Mutations in a minibinder against an HTH-type transcriptional regulator

The target is an HTH-type transcriptional regulator: MGDDNMNEVMREVLDSLAKIGKQWGIGESVGRVLGFLLFKSCPVTQREIEEGTGYSRGLISRSLGKLRKGPMIRVEREGREIRYSINTSLTESFGDLLKRFLADDIKPMIELLSTSLDKIGDAKVKETFTAMLHEYRKLKLAVLIFSRIMDELNMMPIDIEEGNVEEVAKNISVKIMR

The starting minibinder: PPETGGERTVRRAESIVTILRNFVRIAELKRRIRDGSVSDEQREEYRFQLKIAQALAIFAIDRGLS

Predicted structure:
Amino acid sequence: MGDDNMNEVMREVLDSLAKIGKQWGIGESVGRVLGFLLFKSCPVTQREIEEGTGYSRGLISRSLGKLRKGPMIRVEREGREIRYSINTSLTESFGDLLKRFLADDIKPMIELLSTSLDKIGDAKVKETFTAMLHEYRKLKLAVLIFSRIMDELNMMPIDIEEGNVEEVAKNISVKIMR
Amino acid sequence: PPETGGERTVRRAESIVTILRNFVRIAELKRRIRDGSVSDEQREEYRFQLKIAQALAIFAIDRGLS
Repeated sequence: MGDDNMNEVMREVLDSLAKIGKQWGIGESVGRVLGFLLFKSCPVTQREIEEGTGYSRGLISRSLGKLRKGPMIRVEREGREIRYSINTSLTESFGDLLKRFLADDIKPMIELLSTSLDKIGDAKVKETFTAMLHEYRKLKLAVLIFSRIMDELNMMPIDIEEGNVEEVAKNISVKIMR
Repeated sequence: PPETGGERTVRRAESIVTILRNFVRIAELKRRIRDGSVSDEQREEYRFQLKIAQALAIFAIDRGLS
């Protein structure tokens, strides 16, 4: 197979994803396992992951344990055999992140700024808080709009990558404006 | 040591920016893969780049949800 070059490229990519996993605190092994699952594009067994990554059984088991707690992989039982794959619901997971950002980070800051204004006597400080409040309200609006876009995408049963993206985007824009 | 609310906000904001950048790149790569004028070799190169962009989006989502 004309694939020594492809196998070398895949190995380099997995090494890079492992470094990114470490850098972001996800873990080097988790990063490499996730990358392997993505490149396989089909459900695989733990032994196949061991062979593809060169990691020990124990390390793979711990890495999969971490991944199963999150939304990124799917675990399928076929008789006595367990298979792992990338969860294809990335837009749903991103939608969840946007909703958490809104609820945990944006809305509490807006409330803090708005309730603080009544307690501020200094005119310059009040102007600063007002400007910050206006910026956070714009951010809230942007995140709300994008969250609704994700909700519309998540409700689509058909993979839009095979359809007319421009037409789909137009239909979503009409629904959000209602 | 526990993460502060401000540090969480920055981490999530950075994750969201990374996700958006990679979603744009994924869309562009998918368009190039479907372009009938590209060679089979170039198309396969775009498919590998697509996998990288997908992995980066996945990692950023996981980091933001932590």

All structures and binding effects here are model predictions, and experiments might show something different.

1. The pair I61V and R63I is worth a look, because it is predicted to impair binding relative to the starting design, our template. In the binder's second helix, I61 rests against target M72, L90 and S93, and R63 lies against target W24. Both replacements are shorter, but the candidate cannot be placed reliably on the target, and neither mutation can be blamed alone. Both are dropped.

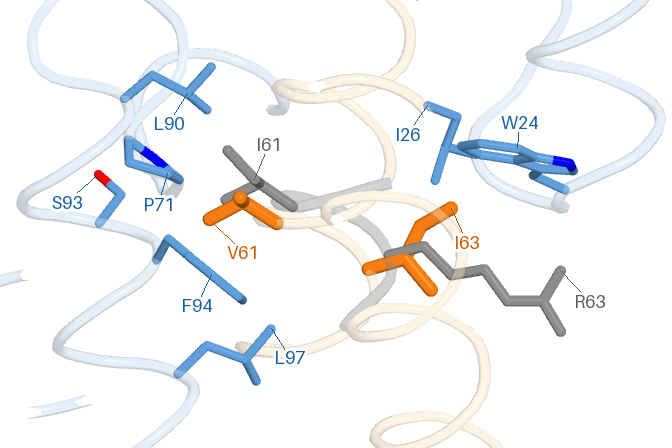
I61V and R63I, with old side chains in gray, new ones in orange and target residues, including W24, L90 and S93, in blue. Each close-up shows one of several predicted models, with close polar atoms joined by dashes; the text goes by what most predictions agree on, which may be fewer bonds.

2. The binder with R8M is predicted to underperform the template. R8, in the first helix, forms a salt bridge with target D105 and a hydrogen bond to the backbone of target D104. Methionine has neither a charge nor a side-chain hydrogen-bond donor, which may be why no dependable binding geometry emerges. R8 stays.

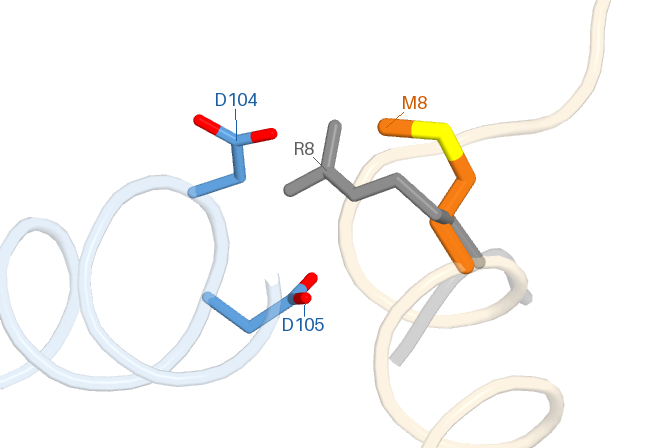
R8M beside target D104 and D105.

3. K51I leaves the design a much weaker binder in the prediction. K51, in the second helix, lies along target F39 and hydrogen-bonds to the backbone of target L38. Lysine offers a long hydrocarbon stem with a polar tip, a combination that short, branched isoleucine probably cannot replace. The candidate's placement is uncertain, and K51 is retained.

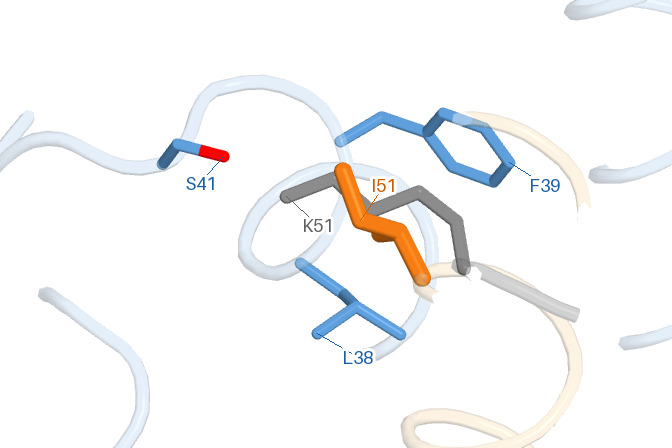
K51I laid onto the template's pose, with target L38, F39 and S41.

4. R8H and F48M are evaluated together, and the computed call is strongly unfavorable. Histidine is shorter than arginine and mostly uncharged, a poor substitute in the salt bridge to target D105. F48M removes a second-helix ring that sits against target M6 and F39. No trustworthy complex is obtained, and the pair does not isolate the cost of either mutation. The template is unchanged.

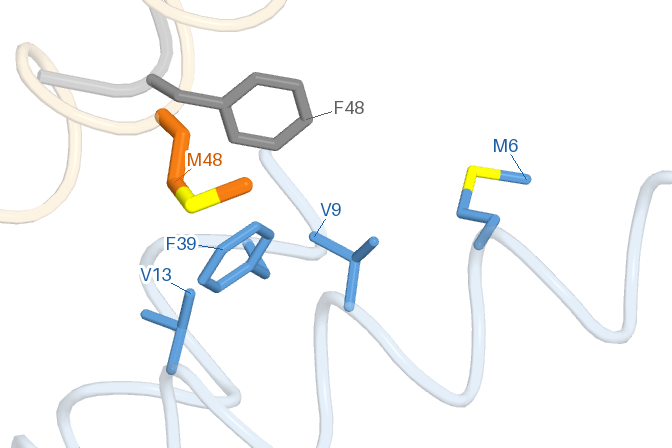
F48M with target M6, V9, V13 and F39.

5. Owing to F59M, the modelled complex strengthens. F59, in the second helix, occupies a hydrophobic pocket lined by target L17, I20, W24, I26, G31 and L34. Methionine keeps these contacts except G31, while binder I58 loses touch with target L38. Since no contact is added, the gain may come from a flexible chain fitting more comfortably than a rigid ring. This candidate becomes the template.

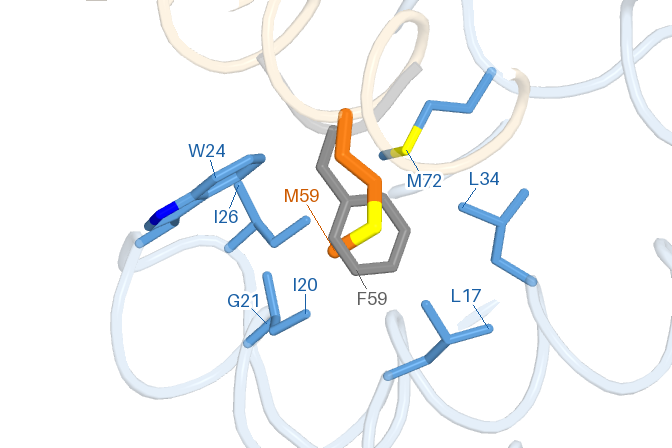
F59M among target L17, I20, W24, I26 and L34.

6. R63Q deserves a look, because it is expected to impair binding severely. Arginine lies against target W24, whereas glutamine only grazes target W24 and I26. A long side chain ending in a broad, flat group can cover an indole ring well, and glutamine is probably too small to do so. R63 stays.

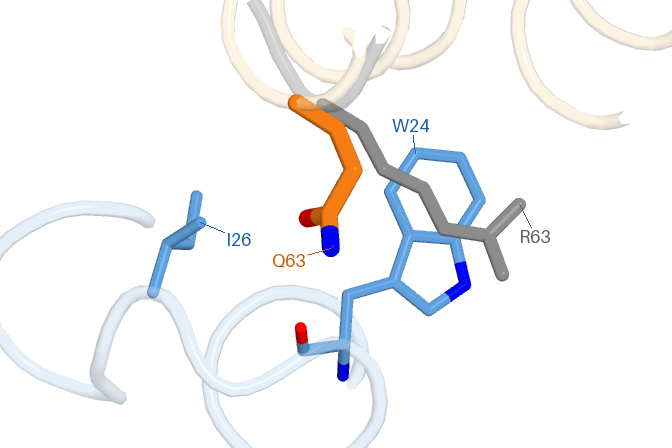
R63Q beside target W24 and I26.

7. The binder with I61P falls far short of the template in predicted binding. In the current template, I61 contacts target S93 and F94; with proline, no convincing bound arrangement is found. Proline lacks the backbone NH that a helix uses for hydrogen bonding, so it may distort the second helix as well as remove packing surface. The mutation is discarded.

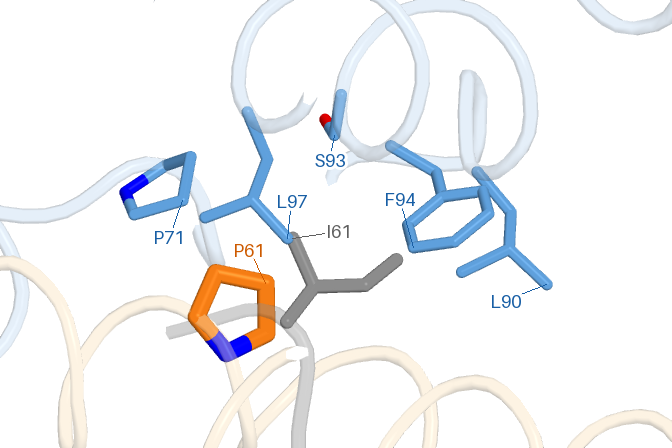
I61P with target P71, L90, S93, F94 and L97.

8. G5N and S66Q together leave the design a stronger predicted binder. Position 5, early in the first helix, only brushes target D105 before and after. In the terminal loop, S66 has no consistent partner, and Q66 just reaches target I26. These marginal contacts do not explain the gain, and neither mutation can be credited alone. Both enter the template.

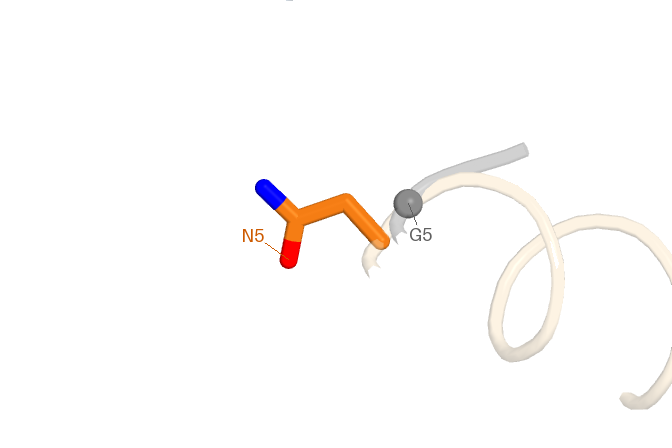
G5N, with no target residue near enough to be drawn.

9. I58A is evaluated for its effect on binding, and the computed call is favorable. I58, in the second helix, touches target L34, M72, I86 and L90, of which alanine keeps M72 and L90. Elsewhere, binder K51 gains a hydrogen bond to the backbone of target K40, and binder Q54 and I61 reach target T88 and P71 respectively, although binder F48 loses target V9. The smaller side chain may let the helix settle better against the target. A58 is carried forward.

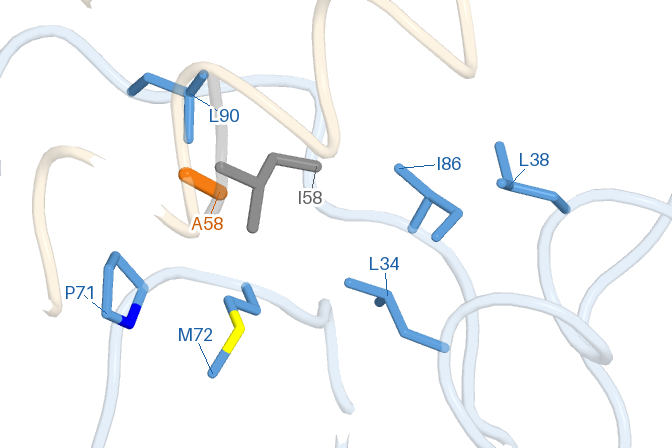
I58A with target L34, M72, I86 and L90.

10. Owing to I19F, the complex is predicted to weaken. I19, in the first helix, meets target F94, and phenylalanine adds target L90. However, binder F23, a turn away, loses both of those residues, suggesting that the new ring crowds out its neighbor. Binder T18 and F48 gain contacts with target W24 and V9 respectively, apparently without making up the loss. I19 stays.

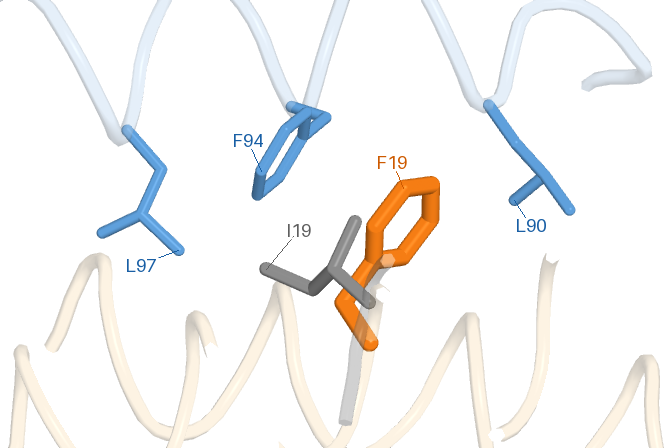
I19F beside target L90, F94 and L97.

11. D62V merits a look, because it improves modelled binding. D62, late in the second helix, sits among nonpolar target residues I26, P71 and M72; valine keeps I26 and M72. The likely benefit is that a charge no longer has to shed water to enter a hydrophobic patch. Binder T9, T18 and F23 also gain target F101, W24 and T91 respectively, while binder K51, Q54 and A58 lose target K40, T88 and M72. V62 joins the template.

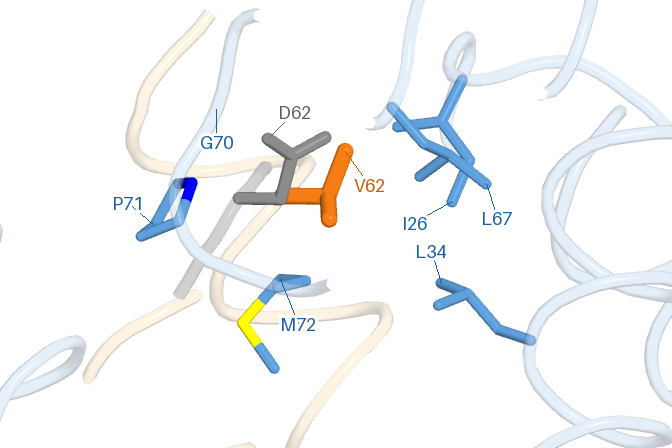
D62V with target I26, P71 and M72.

12. The binder with F23L roughly matches the template in predicted binding. In the first helix, F23 covers target L90, T91 and F94, and leucine retains L90 and F94. A hydrogen bond from binder Q66 to the backbone of target G25 also disappears. A sizeable aliphatic side chain seems to serve about as well as a ring here, but with no clear gain, F23 stays.

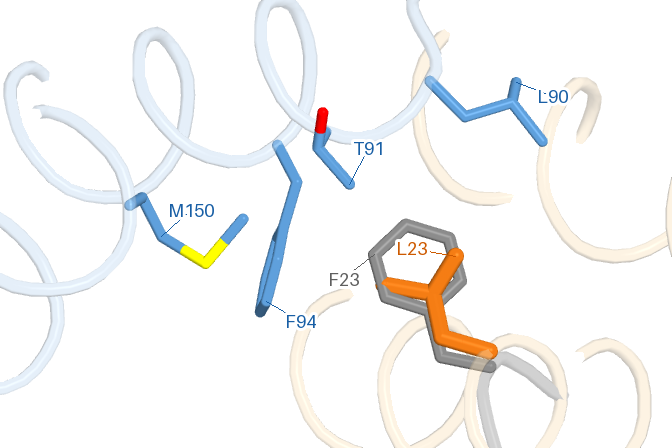
F23L with target L90, T91, F94 and M150.

13. A55G leaves the design a weaker binder, by prediction. The methyl group of A55, in the second helix, meets target L17, while glycine merely skims target L38. Binder F48 also loses target M6, and binder L56 loses target L17. Glycine removes packing surface and tends to loosen helices, and either effect could contribute. A55 is retained.

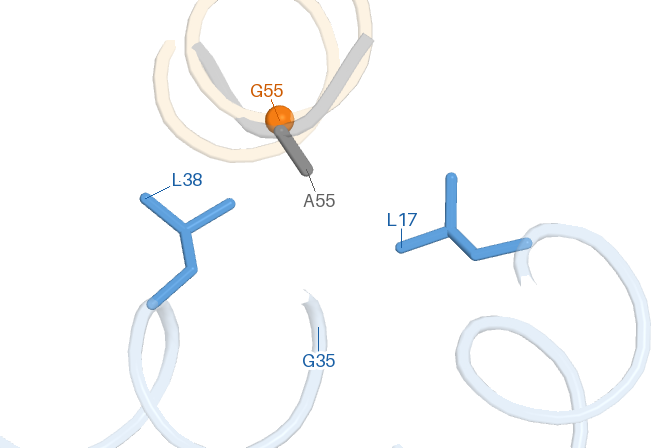
A55G near target L17, G35 and L38.

14. R63W is evaluated for its effect on binding, and the predicted call is about neutral. Like arginine in this template, tryptophan lies against target W24 and I26, and it adds a hydrogen bond to the W24 backbone. That gain may be offset as binder A55 loses target L17 and the backbone of binder L65 loses its hydrogen bond to target R100. Taken with R63Q, this suggests that size and a flat face matter more here than charge. The template keeps R63.

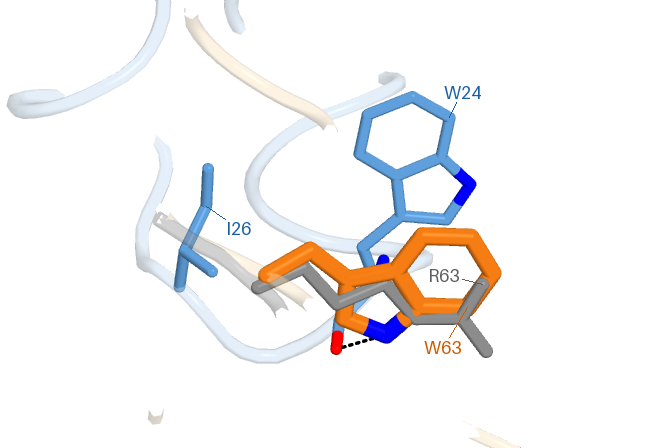
R63W beside target W24 and I26.

15. Owing to M59L, the computed complex weakens. In this template, M59 reaches target L17, I20, W24, I26, G31 and L34, but leucine misses I20 and I26. Binder F48 and L56 lose target M6 and L17 respectively, and binder K51 loses its hydrogen bond to target L38. Since both phenylalanine and leucine rank below methionine, the pocket appears to prefer a long, flexible, unbranched chain. M59 stays.

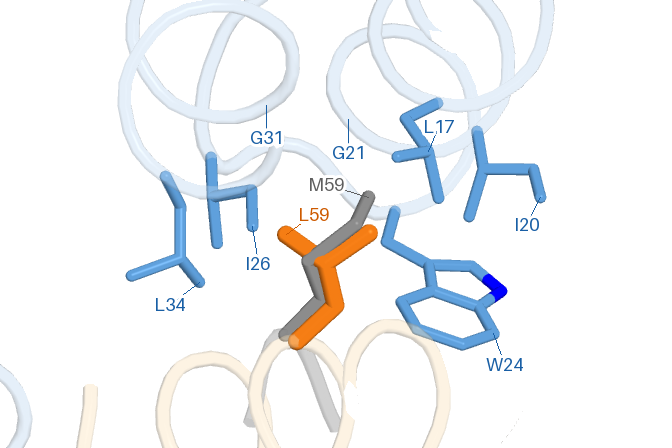
M59L among target L17, I20, W24, I26, G31 and L34.

The best design overall is candidate 11, which carries G5N, I58A, F59M, D62V and S66Q. It is predicted to bind far better than the starting design, and its interface is modelled with confidence.

Its sequence: PPETNGERTVRRAESIVTILRNFVRIAELKRRIRDGSVSDEQREEYRFQLKIAQALAAMAIVRGLQ

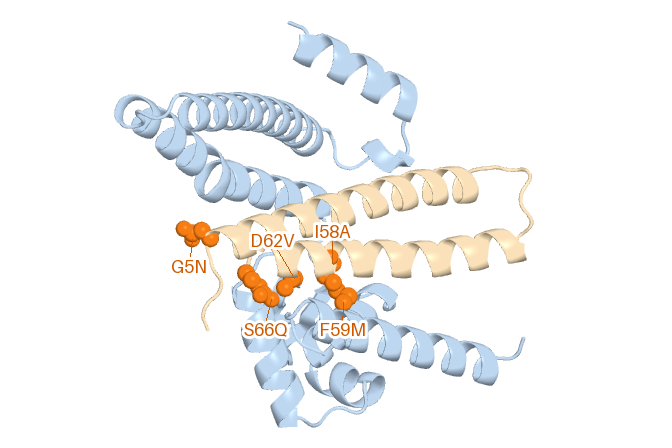
The whole final complex, with the target in pale blue, the binder in pale orange and side chains that differ from the start as orange spheres.

For this target, the predictions favor a hydrophobic face spread over two helices and supported by polar anchors. On the binder's first helix, R8 and R12 supply positive charge to target D104 and D105, while I16, I19, L20 and F23 gather around target F94. Position 23 accepts leucine or phenylalanine. On the second helix, the predictions favor lysine at 51 to reach the target backbone, alanine at 55 and 58, flexible methionine at 59, nonpolar valine at 62, and a large, flat-ended side chain at 63 against target W24. Binder F48 and I61 add hydrophobic packing, though their exact requirements are less clear.

The predictions disfavor removing the charged anchors at binder positions 8 and 51, placing glycine at 55 or proline at 61, enlarging 19 to phenylalanine, and shortening 63 to glutamine. They also argue against leucine or phenylalanine at 59, bulky isoleucine at 58, and aspartate against the nonpolar patch facing 62.